# Reading a nanobody interface on a HAD family hydrolase, one step at a time

The target is a HAD family hydrolase from Bacillota, and the sequence shown may be only one domain of it. The binder is a nanobody, a single antibody domain that grips mainly through three loops: CDR1, CDR2 and CDR3. Both chains are numbered sequentially.

Structures and outcomes alike are computed: a structure prediction model's view of the interface, not a laboratory assay, settles every comparison.

Target sequence: MRKKVVIFDWGDTVMRDFSEFSGPMVDWPRVEIIDGIEESLALISSQFITCLASNAGNSNAELMGLALERVGIRGYFTHLFTSKELGYNKPDSNFFKEIISRIGVNPSECIMIGNDYERDIVSSKMAGMETILYTEKRIEEPKQLADFVIRSMNDLIHLLNTWGD

Starting design: QVQLAESGGGLVQAGGSLRLSCAASGRPVSWLEMGWFRQAPGKERDFVAGIIIKSGKTYYADSVKGRFTITRDNYKNTLYLQMDSLKPEDTAVYYCKGIAVDSATKEVIEVWGQGTLVTVSS

Predicted starting complex, target first:
Amino acid sequence: MRKKVVIFDWGDTVMRDFSEFSGPMVDWPRVEIIDGIEESLALISSQFITCLASNAGNSNAELMGLALERVGIRGYFTHLFTSKELGYNKPDSNFFKEIISRIGVNPSECIMIGNDYERDIVSSKMAGMETILYTEKRIEEPKQLADFVIRSMNDLIHLLNTWGD
Amino acid sequence: QVQLAESGGGLVQAGGSLRLSCAASGRPVSWLEMGWFRQAPGKERDFVAGIIIKSGKTYYADSVKGRFTITRDNYKNTLYLQMDSLKPEDTAVYYCKGIAVDSATKEVIEVWGQGTLVTVSS
Repeated sequence: MRKKVVIFDWGDTVMRDFSEFSGPMVDWPRVEIIDGIEESLALISSQFITCLASNAGNSNAELMGLALERVGIRGYFTHLFTSKELGYNKPDSNFFKEIISRIGVNPSECIMIGNDYERDIVSSKMAGMETILYTEKRIEEPKQLADFVIRSMNDLIHLLNTWGD
Repeated sequence: QVQLAESGGGLVQAGGSLRLSCAASGRPVSWLEMGWFRQAPGKERDFVAGIIIKSGKTYYADSVKGRFTITRDNYKNTLYLQMDSLKPEDTAVYYCKGIAVDSATKEVIEVWGQGTLVTVSS
């Protein structure tokens, strides 16, 4: 199936989730992008609708957008969603079904990229999406509902060639 | 493990030709991309040519366009680099590289061969 939408999780997928800080990420003393994400977003956003989707408990979509502006990557995203706008939390698969409904696409046209197997990968697969697990750690056991696993965001370019059917 | 092994390197006169081969072996994987890189003594490893496995689309470094041709024999699971109109500047160790998906873990992995020396004399 030809892909149209690429959905990213926020914390530890696009921007570092520093456990020592509290409150909205836009207000943290420092913010940091994940290595390779900007290069990948530049390429992906030129060809696909890009969406950021988070359980962001201390943030809403507006505050998430401001955090993205602090690191200069807000412009790569067409849609920003949090659980506050969607009315559901990951791993409830209705989180992703609501995104599909609001964008107006089929789930088979969507790719979910995230670092949390249960919240990002299992839930989006149950919604009918293709899934990419991002993990900096070696895989010790198979992740059955991840269609692909990457350890570097620089590997997304290699998968992009499979999205056009 | 998955392995790539290059062959076909050697000494050739300027203006001559060589054909490099890269054979894949070991456990089965799904190849996404394959390509050739080269490293001259004291220099960084540079891109030479690549092929997208699914589409067959090829791409080349500017320095080799029109002289080098990358092809793949899917039946033999072998990658080739045909090098024509060789120049002394093409002297390098040539490496085969592949990007694959591990069938068991779904992990995207990078595989390098050990390299084969090409020497182009004037």

In its modelled pose, the starting design uses all three loops. In CDR1, L32 rests on the target's H158, while E33 hydrogen-bonds to target residues H158 and N161. In CDR2, I52 leans on N161. CDR3 does the most: I99 covers H158, V101 meets F148, and the backbones of K106 and V108 pair with that of V149, on a target strand. E107 forms a salt bridge with the target's R151.

This design is the first reference. Each step changes the current reference, and a new design replaces it only if it ranks higher.

## 1. V101Y and T105I

Both residues sit in CDR3. V101 packs against the target's F148, and T105 just grazes V149. What happens when the first becomes a large aromatic and the second turns greasy?

Prediction: computed binding goes down sharply, and the reference stays. The model finds no settled placement for either new side chain. Tyrosine is much bulkier than valine, so crowding near F148 is a possible reason.

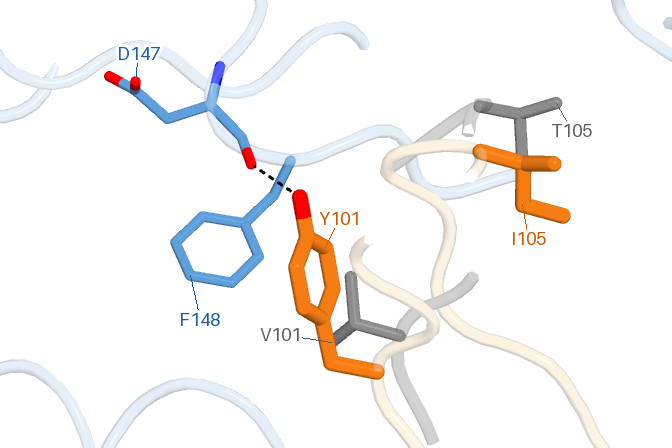
V101Y and T105I near target residues D147 and F148, with the old side chains gray, the new ones orange and the target's residues blue. The close-ups each come from a single predicted structure, whose polar contacts are dashed; the text follows the consensus of the predictions, so the two can differ.

## 2. I99S and A104P

I99 in CDR3 covers the target's H158; A104, in the same loop, lightly touches P142. Can a small polar serine and a rigid proline take over?

Prediction: this is a far poorer predicted binder, so the reference is unchanged. Neither residue has a reliable modelled position. Serine offers much less nonpolar surface than isoleucine, which may weaken the cover over H158.

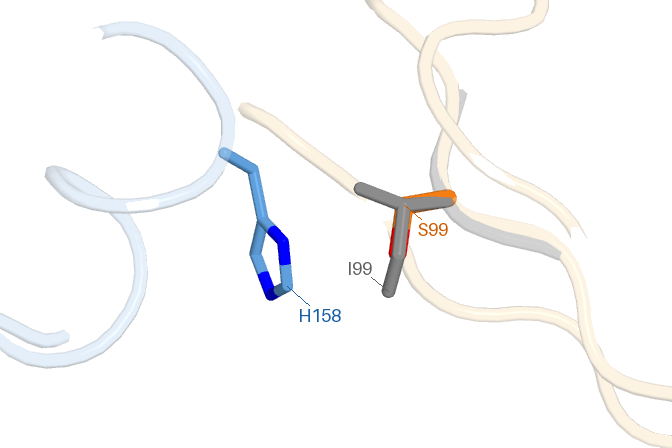
I99S beside target residue H158, with the variant laid onto the earlier design's pose.

## 3. L32R and T105I

L32 in CDR1 rests on the target's H158, and T105 in CDR3 brushes V149. Does a long, charged arginine suit the first position while isoleucine fills the second?

Prediction: the pair ranks far lower, and the reference holds. Again the pose is too uncertain to read contacts from. Replacing a nonpolar side chain with a charged one is a plausible cost, though T105I could share the blame.

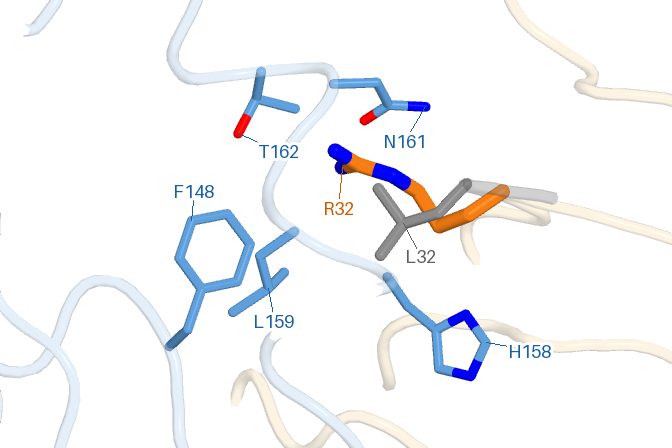
L32R near target residues F148, H158, L159, N161 and T162.

## 4. L32Y and V108A

L32 keeps its place on H158. V108 in CDR3 packs on the target's I150, D155 and L159 while its backbone pairs with V149. What if the first grows into tyrosine and the second shrinks to alanine?

Prediction: the double substitution is expected to hurt binding badly, and it is not carried forward. No dependable pose emerges. Alanine probably fills too little of the space that valine occupied, but the two effects cannot be separated.

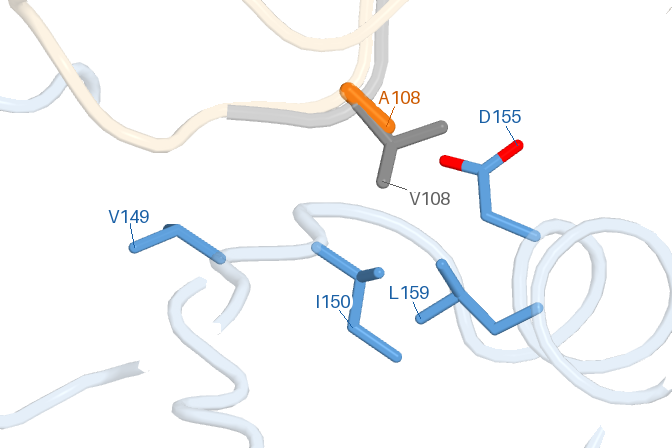
V108A near target residues V149, I150, D155 and L159, with the variant laid onto the earlier design's pose.

## 5. K54N and V108L

K54 in CDR2 lightly touches the target's T162 and D165. V108 packs on I150, D155 and L159. How does the design respond to a shorter polar residue at 54 and a slightly larger nonpolar one at 108?

Prediction: computed binding is about level, so the reference stays. N54 hydrogen-bonds to the backbone of N161. L108 packs on F148, I150 and L159 and keeps its backbone pairing with V149, while E107 also comes to rest on V149. Leucine is nonpolar like valine, which may be why the contact survives.

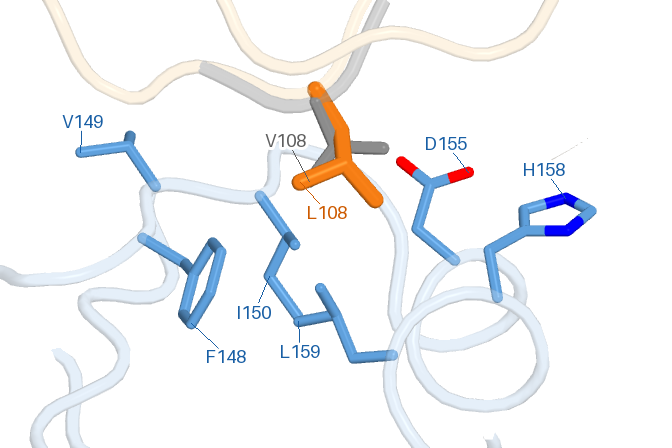
V108L near target residues F148, V149, I150, D155, H158 and L159.

## 6. K106I and E107F

These CDR3 neighbors do different jobs. K106 packs on the target's D147 and F148, with its backbone paired to V149; E107 holds R151 in a salt bridge. Can two nonpolar side chains do as well?

Prediction: the variant is inferior by the score, plainly though not drastically, and is set aside. I106 packs on A146 and V149 and keeps the backbone pairing. F107 packs on I139, V149 and R151, but phenylalanine has no charge with which to keep the salt bridge, a likely part of the loss.

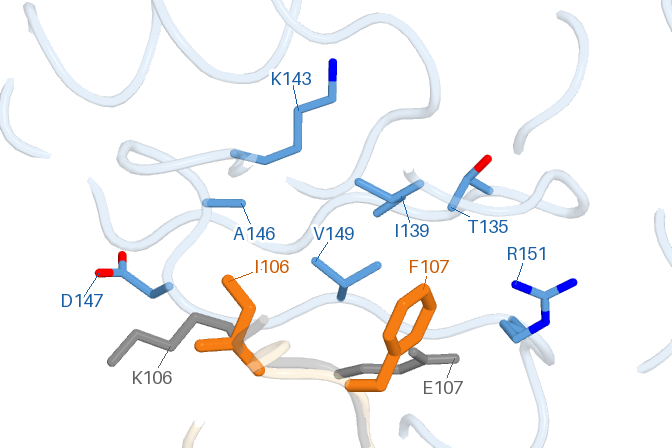
K106I and E107F near target residues T135, I139, K143, A146, D147, V149 and R151.

## 7. L32S and I52T

L32 sits on the target's H158, and I52 in CDR2 leans on N161. Would smaller, more polar residues serve at both places?

Prediction: this version ranks far lower, and the reference remains. The model does not settle on a pose. Serine is a poor stand-in for leucine's nonpolar surface, which may matter here; the share due to I52T is unknown.

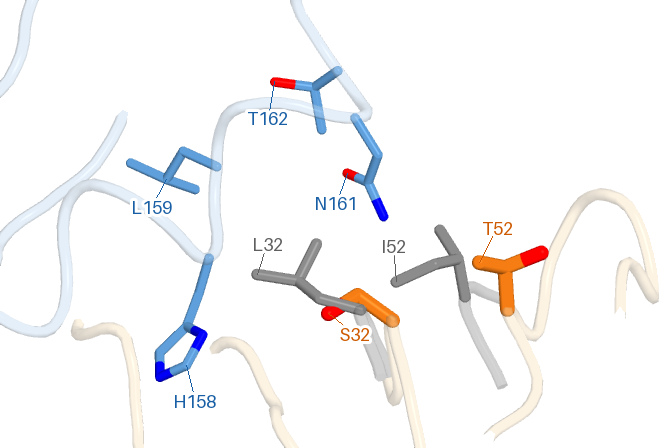
L32S and I52T near target residues H158, L159, N161 and T162.

## 8. L32S and I99Y

L32 and I99 both cover the target's H158, from CDR1 and CDR3. What follows if one shrinks to serine while the other becomes a large tyrosine?

Prediction: computed binding drops steeply, leaving the reference in place. Neither contact can be traced with confidence. Both nonpolar partners of H158 change at once, so the loss of that cover is a reasonable guess.

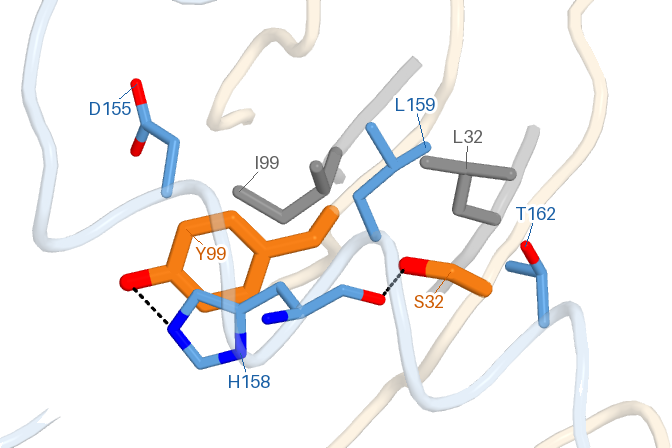
L32S and I99Y near target residues D155, H158, L159 and T162.

## 9. I52T and K57R

I52 leans on the target's N161. K57, also in CDR2, has no steady partner. Does threonine at 52 together with arginine at 57 change the picture?

Prediction: the pair is a better predicted binder, and it becomes the reference. R57 forms a salt bridge with D165, and S55 gains a hydrogen bond to the same residue. T52 only skims N161 and D165. L32 shifts from H158 to F148, while E33 gives up H158 and packs on N161. The new pairing of opposite charges at R57 probably helps.

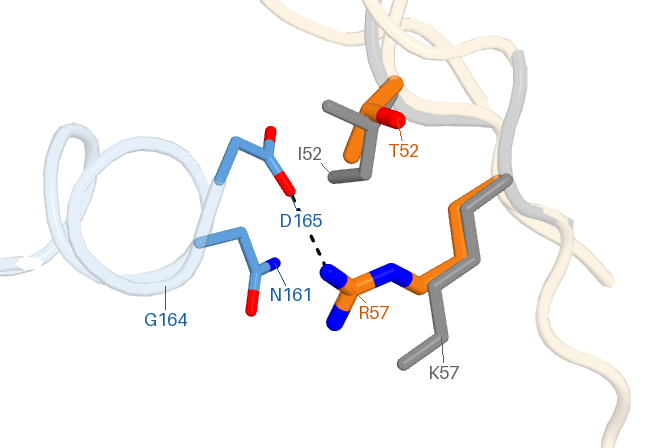
I52T and K57R near target residues N161, G164 and D165, with the old binder laid onto the new pose.

## 10. S55T and K106D

In the new reference, S55 in CDR2 hydrogen-bonds to the target's D165. K106 packs on D147 and F148, its backbone paired with V149. What if serine gains a methyl group and lysine becomes an acid?

Prediction: the change is expected to hurt binding severely, so the reference is kept. No trustworthy pose remains. K106D puts a negative charge where a positive one lay against D147, and repulsion is a likely problem.

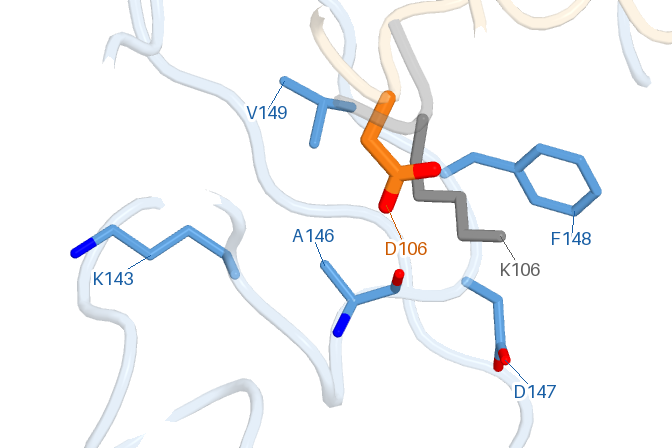
K106D near target residues K143, A146, D147, F148 and V149, with the variant laid onto the earlier design's pose.

## 11. T105N and E110R

T105 skims the target's I139 and V149, and E110, farther along CDR3, packs on H158. Can the loop take asparagine at 105 and a reversed charge at 110?

Prediction: the design ranks far lower and is dropped. The model places neither residue firmly. Swapping an acid for a larger, positively charged side chain beside H158 may disturb that contact, though T105N may contribute.

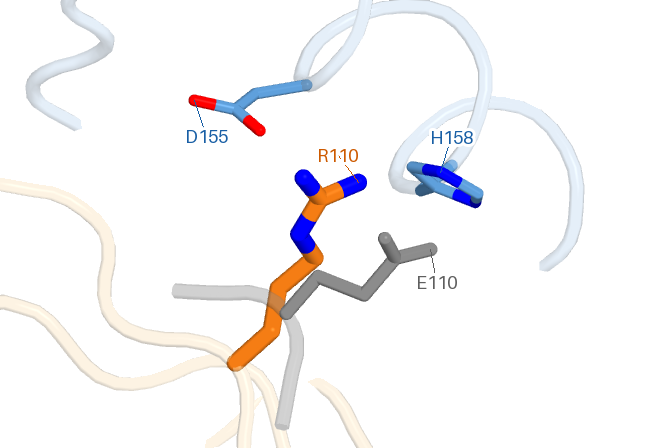
E110R near target residues D155 and H158.

## 12. I99L and E107Q

I99 packs on the target's H158, and E107 holds R151 in a salt bridge. Both replacements look modest: leucine for isoleucine, glutamine for glutamate. Are they?

Prediction: by the score this is a far inferior design, and the reference stands. The pose is not reliable enough to show new contacts. Glutamine is nearly the size of glutamate but uncharged, so it cannot form the salt bridge with R151.

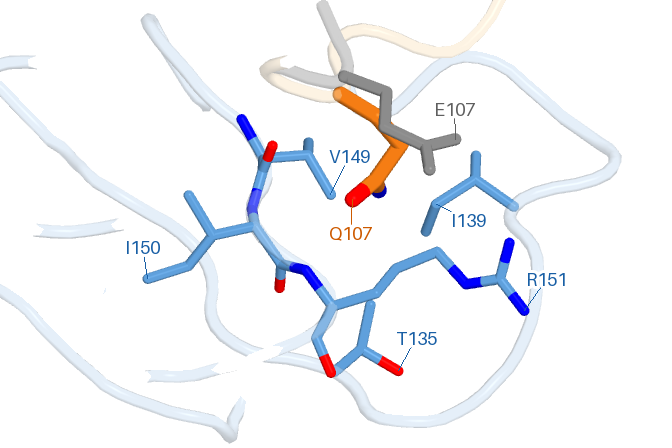
E107Q near target residues T135, I139, V149, I150 and R151, with the variant laid onto the earlier design's pose.

## 13. K106M and V108S

Both backbones pair with the target's V149. The K106 side chain packs on D147 and F148; that of V108 packs on F148, I150, H158 and L159. What if the first loses its charge and the second its nonpolar character?

Prediction: computed binding falls a long way, and nothing is carried forward. Neither new residue is placed with confidence. Serine is smaller and more polar than valine, a poor match for nonpolar neighbors such as F148 and I150.

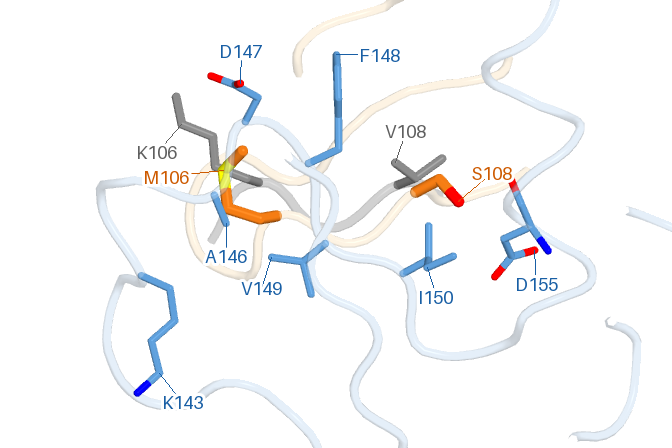
V108S and K106M near target residues K143, A146, D147, F148, V149, I150 and D155, with the variant laid onto the earlier design's pose.

## 14. Y59D, I99D and E110N

Y59 in CDR2 lightly touches the target's N161, while I99 and E110 both pack on H158. Can three polar substitutions find new partners?

Prediction: the triple is a much poorer predicted binder, and the reference stays. Yet D99 hydrogen-bonds to H158 and still packs on it, N110 hydrogen-bonds to D155, and K54 and V108 gain contacts with D165 and D155. D59 has no steady partner, and both L32 and V108 lose F148. That lost nonpolar packing may count, but the contacts alone do not explain so large a fall.

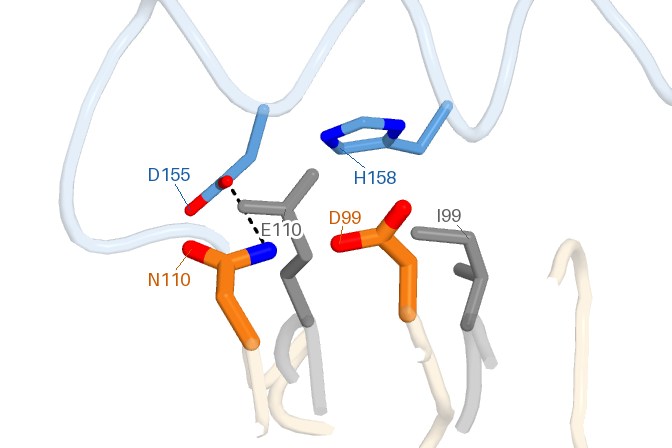
I99D and E110N near target residues D155 and H158.

## 15. E33N, K97H and I99L

E33 in CDR1 hydrogen-bonds to the target's N161 and packs on it. K97, at the start of CDR3, grazes H158, which I99 covers. What do these three replacements do together?

Prediction: the combination ranks far below the reference, which is kept. The modelled pose is unsettled. Asparagine is shorter than glutamate and uncharged, so a weaker hold on N161 is possible, but three changes at once leave the cause open.

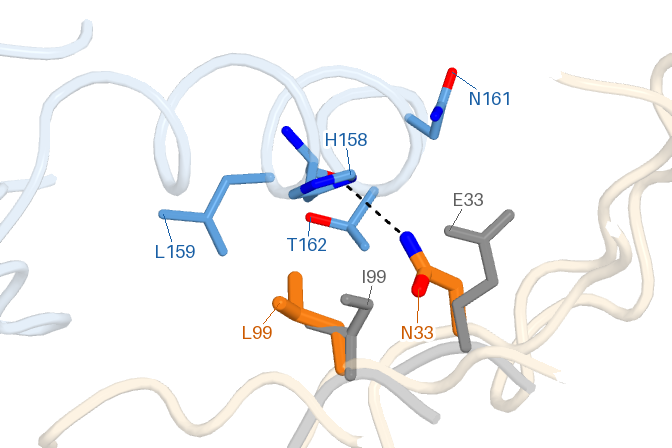
E33N and I99L near target residues H158, L159, N161 and T162.

## 16. K97R and K106R

K97 grazes the target's H158. K106 packs on D147 and F148, with its backbone paired to V149. Does it matter which positively charged residue sits at each position?

Prediction: computed binding goes up, and this design becomes the reference. R97 hydrogen-bonds to H158. The R106 side chain hydrogen-bonds to the backbone of D147, and its own backbone stays paired with V149. Elsewhere, R57 gains a hydrogen bond to the backbone of N161. Arginine keeps the positive charge and can form several hydrogen bonds, which fits the gain.

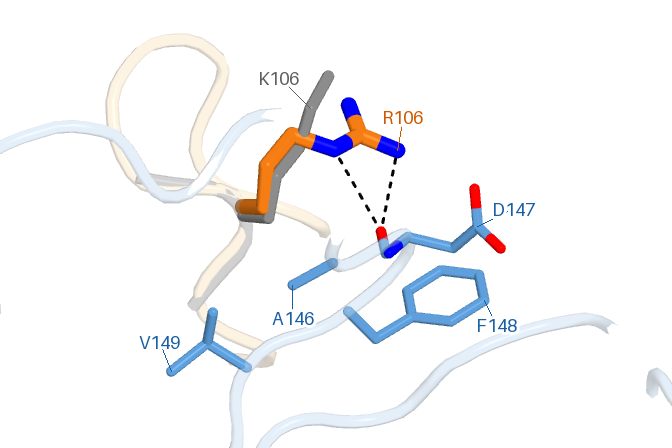
K106R near target residues A146, D147, F148 and V149.

## 17. S30R, L32V and I99V

S30 in CDR1 has no steady partner, L32 packs on the target's F148, and I99 packs on H158. What comes of adding a charge at 30 while trimming two nonpolar side chains?

Prediction: the triple is superior by the score and becomes the reference. R30 lightly touches D147 and F148, V32 moves to T162, and V99 stays on H158. R30's positive charge near D147 may help, but the contact is slight and no single substitution can claim the gain.

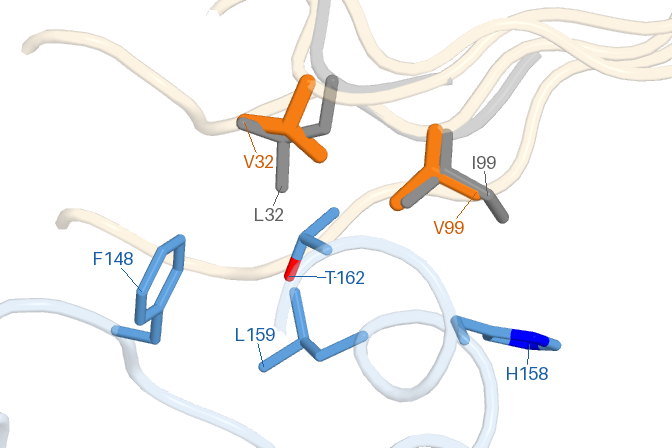
L32V and I99V near target residues F148, H158, L159 and T162.

## The final design

The last reference is the best design overall, and it ranks far above the start. It carries S30R, L32V, I52T, K57R, K97R, I99V and K106R.

Final design: QVQLAESGGGLVQAGGSLRLSCAASGRPVRWVEMGWFRQAPGKERDFVAGITIKSGRTYYADSVKGRFTITRDNYKNTLYLQMDSLKPEDTAVYYCRGVAVDSATREVIEVWGQGTLVTVSS

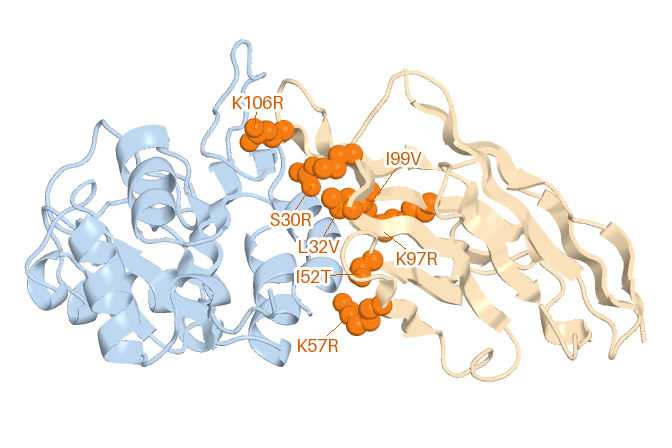
The whole final complex, with the target pale blue, the binder pale orange and the side chains that differ from the start shown as orange spheres.

## What this target wants from a binder

The predictions favor a CDR3 that lies along the target's F148–I150 strand, with the backbones of binder residues 106 and 108 paired to V149. Position 108 appears to want a medium-sized nonpolar side chain: valine and leucine score alike, while the sets with alanine or serine fall. Position 106 favors a positive charge, best as arginine; isoleucine, methionine and aspartate all appear in losing pairs. Glutamate at 107 pairs with the target's R151, and both sets that remove its charge lose.

Around the target's H158 and N161, the favored pattern is valine at 32 and 99, glutamate at 33 and 110, and arginine at 97. Being nonpolar is not a guarantee at 99, since both sets with leucine there fail. In CDR2, arginine at 57 suits the region around N161 and D165. Threonine at 52 appears in both a losing and a winning pair, so its own effect is unclear.

The predictions advise against an acid at 106, polar or charged residues at 32, and casual changes at 105, where even a lightly touching threonine was never replaced successfully. These cautions remain provisional, because every substitution was tried alongside at least one other.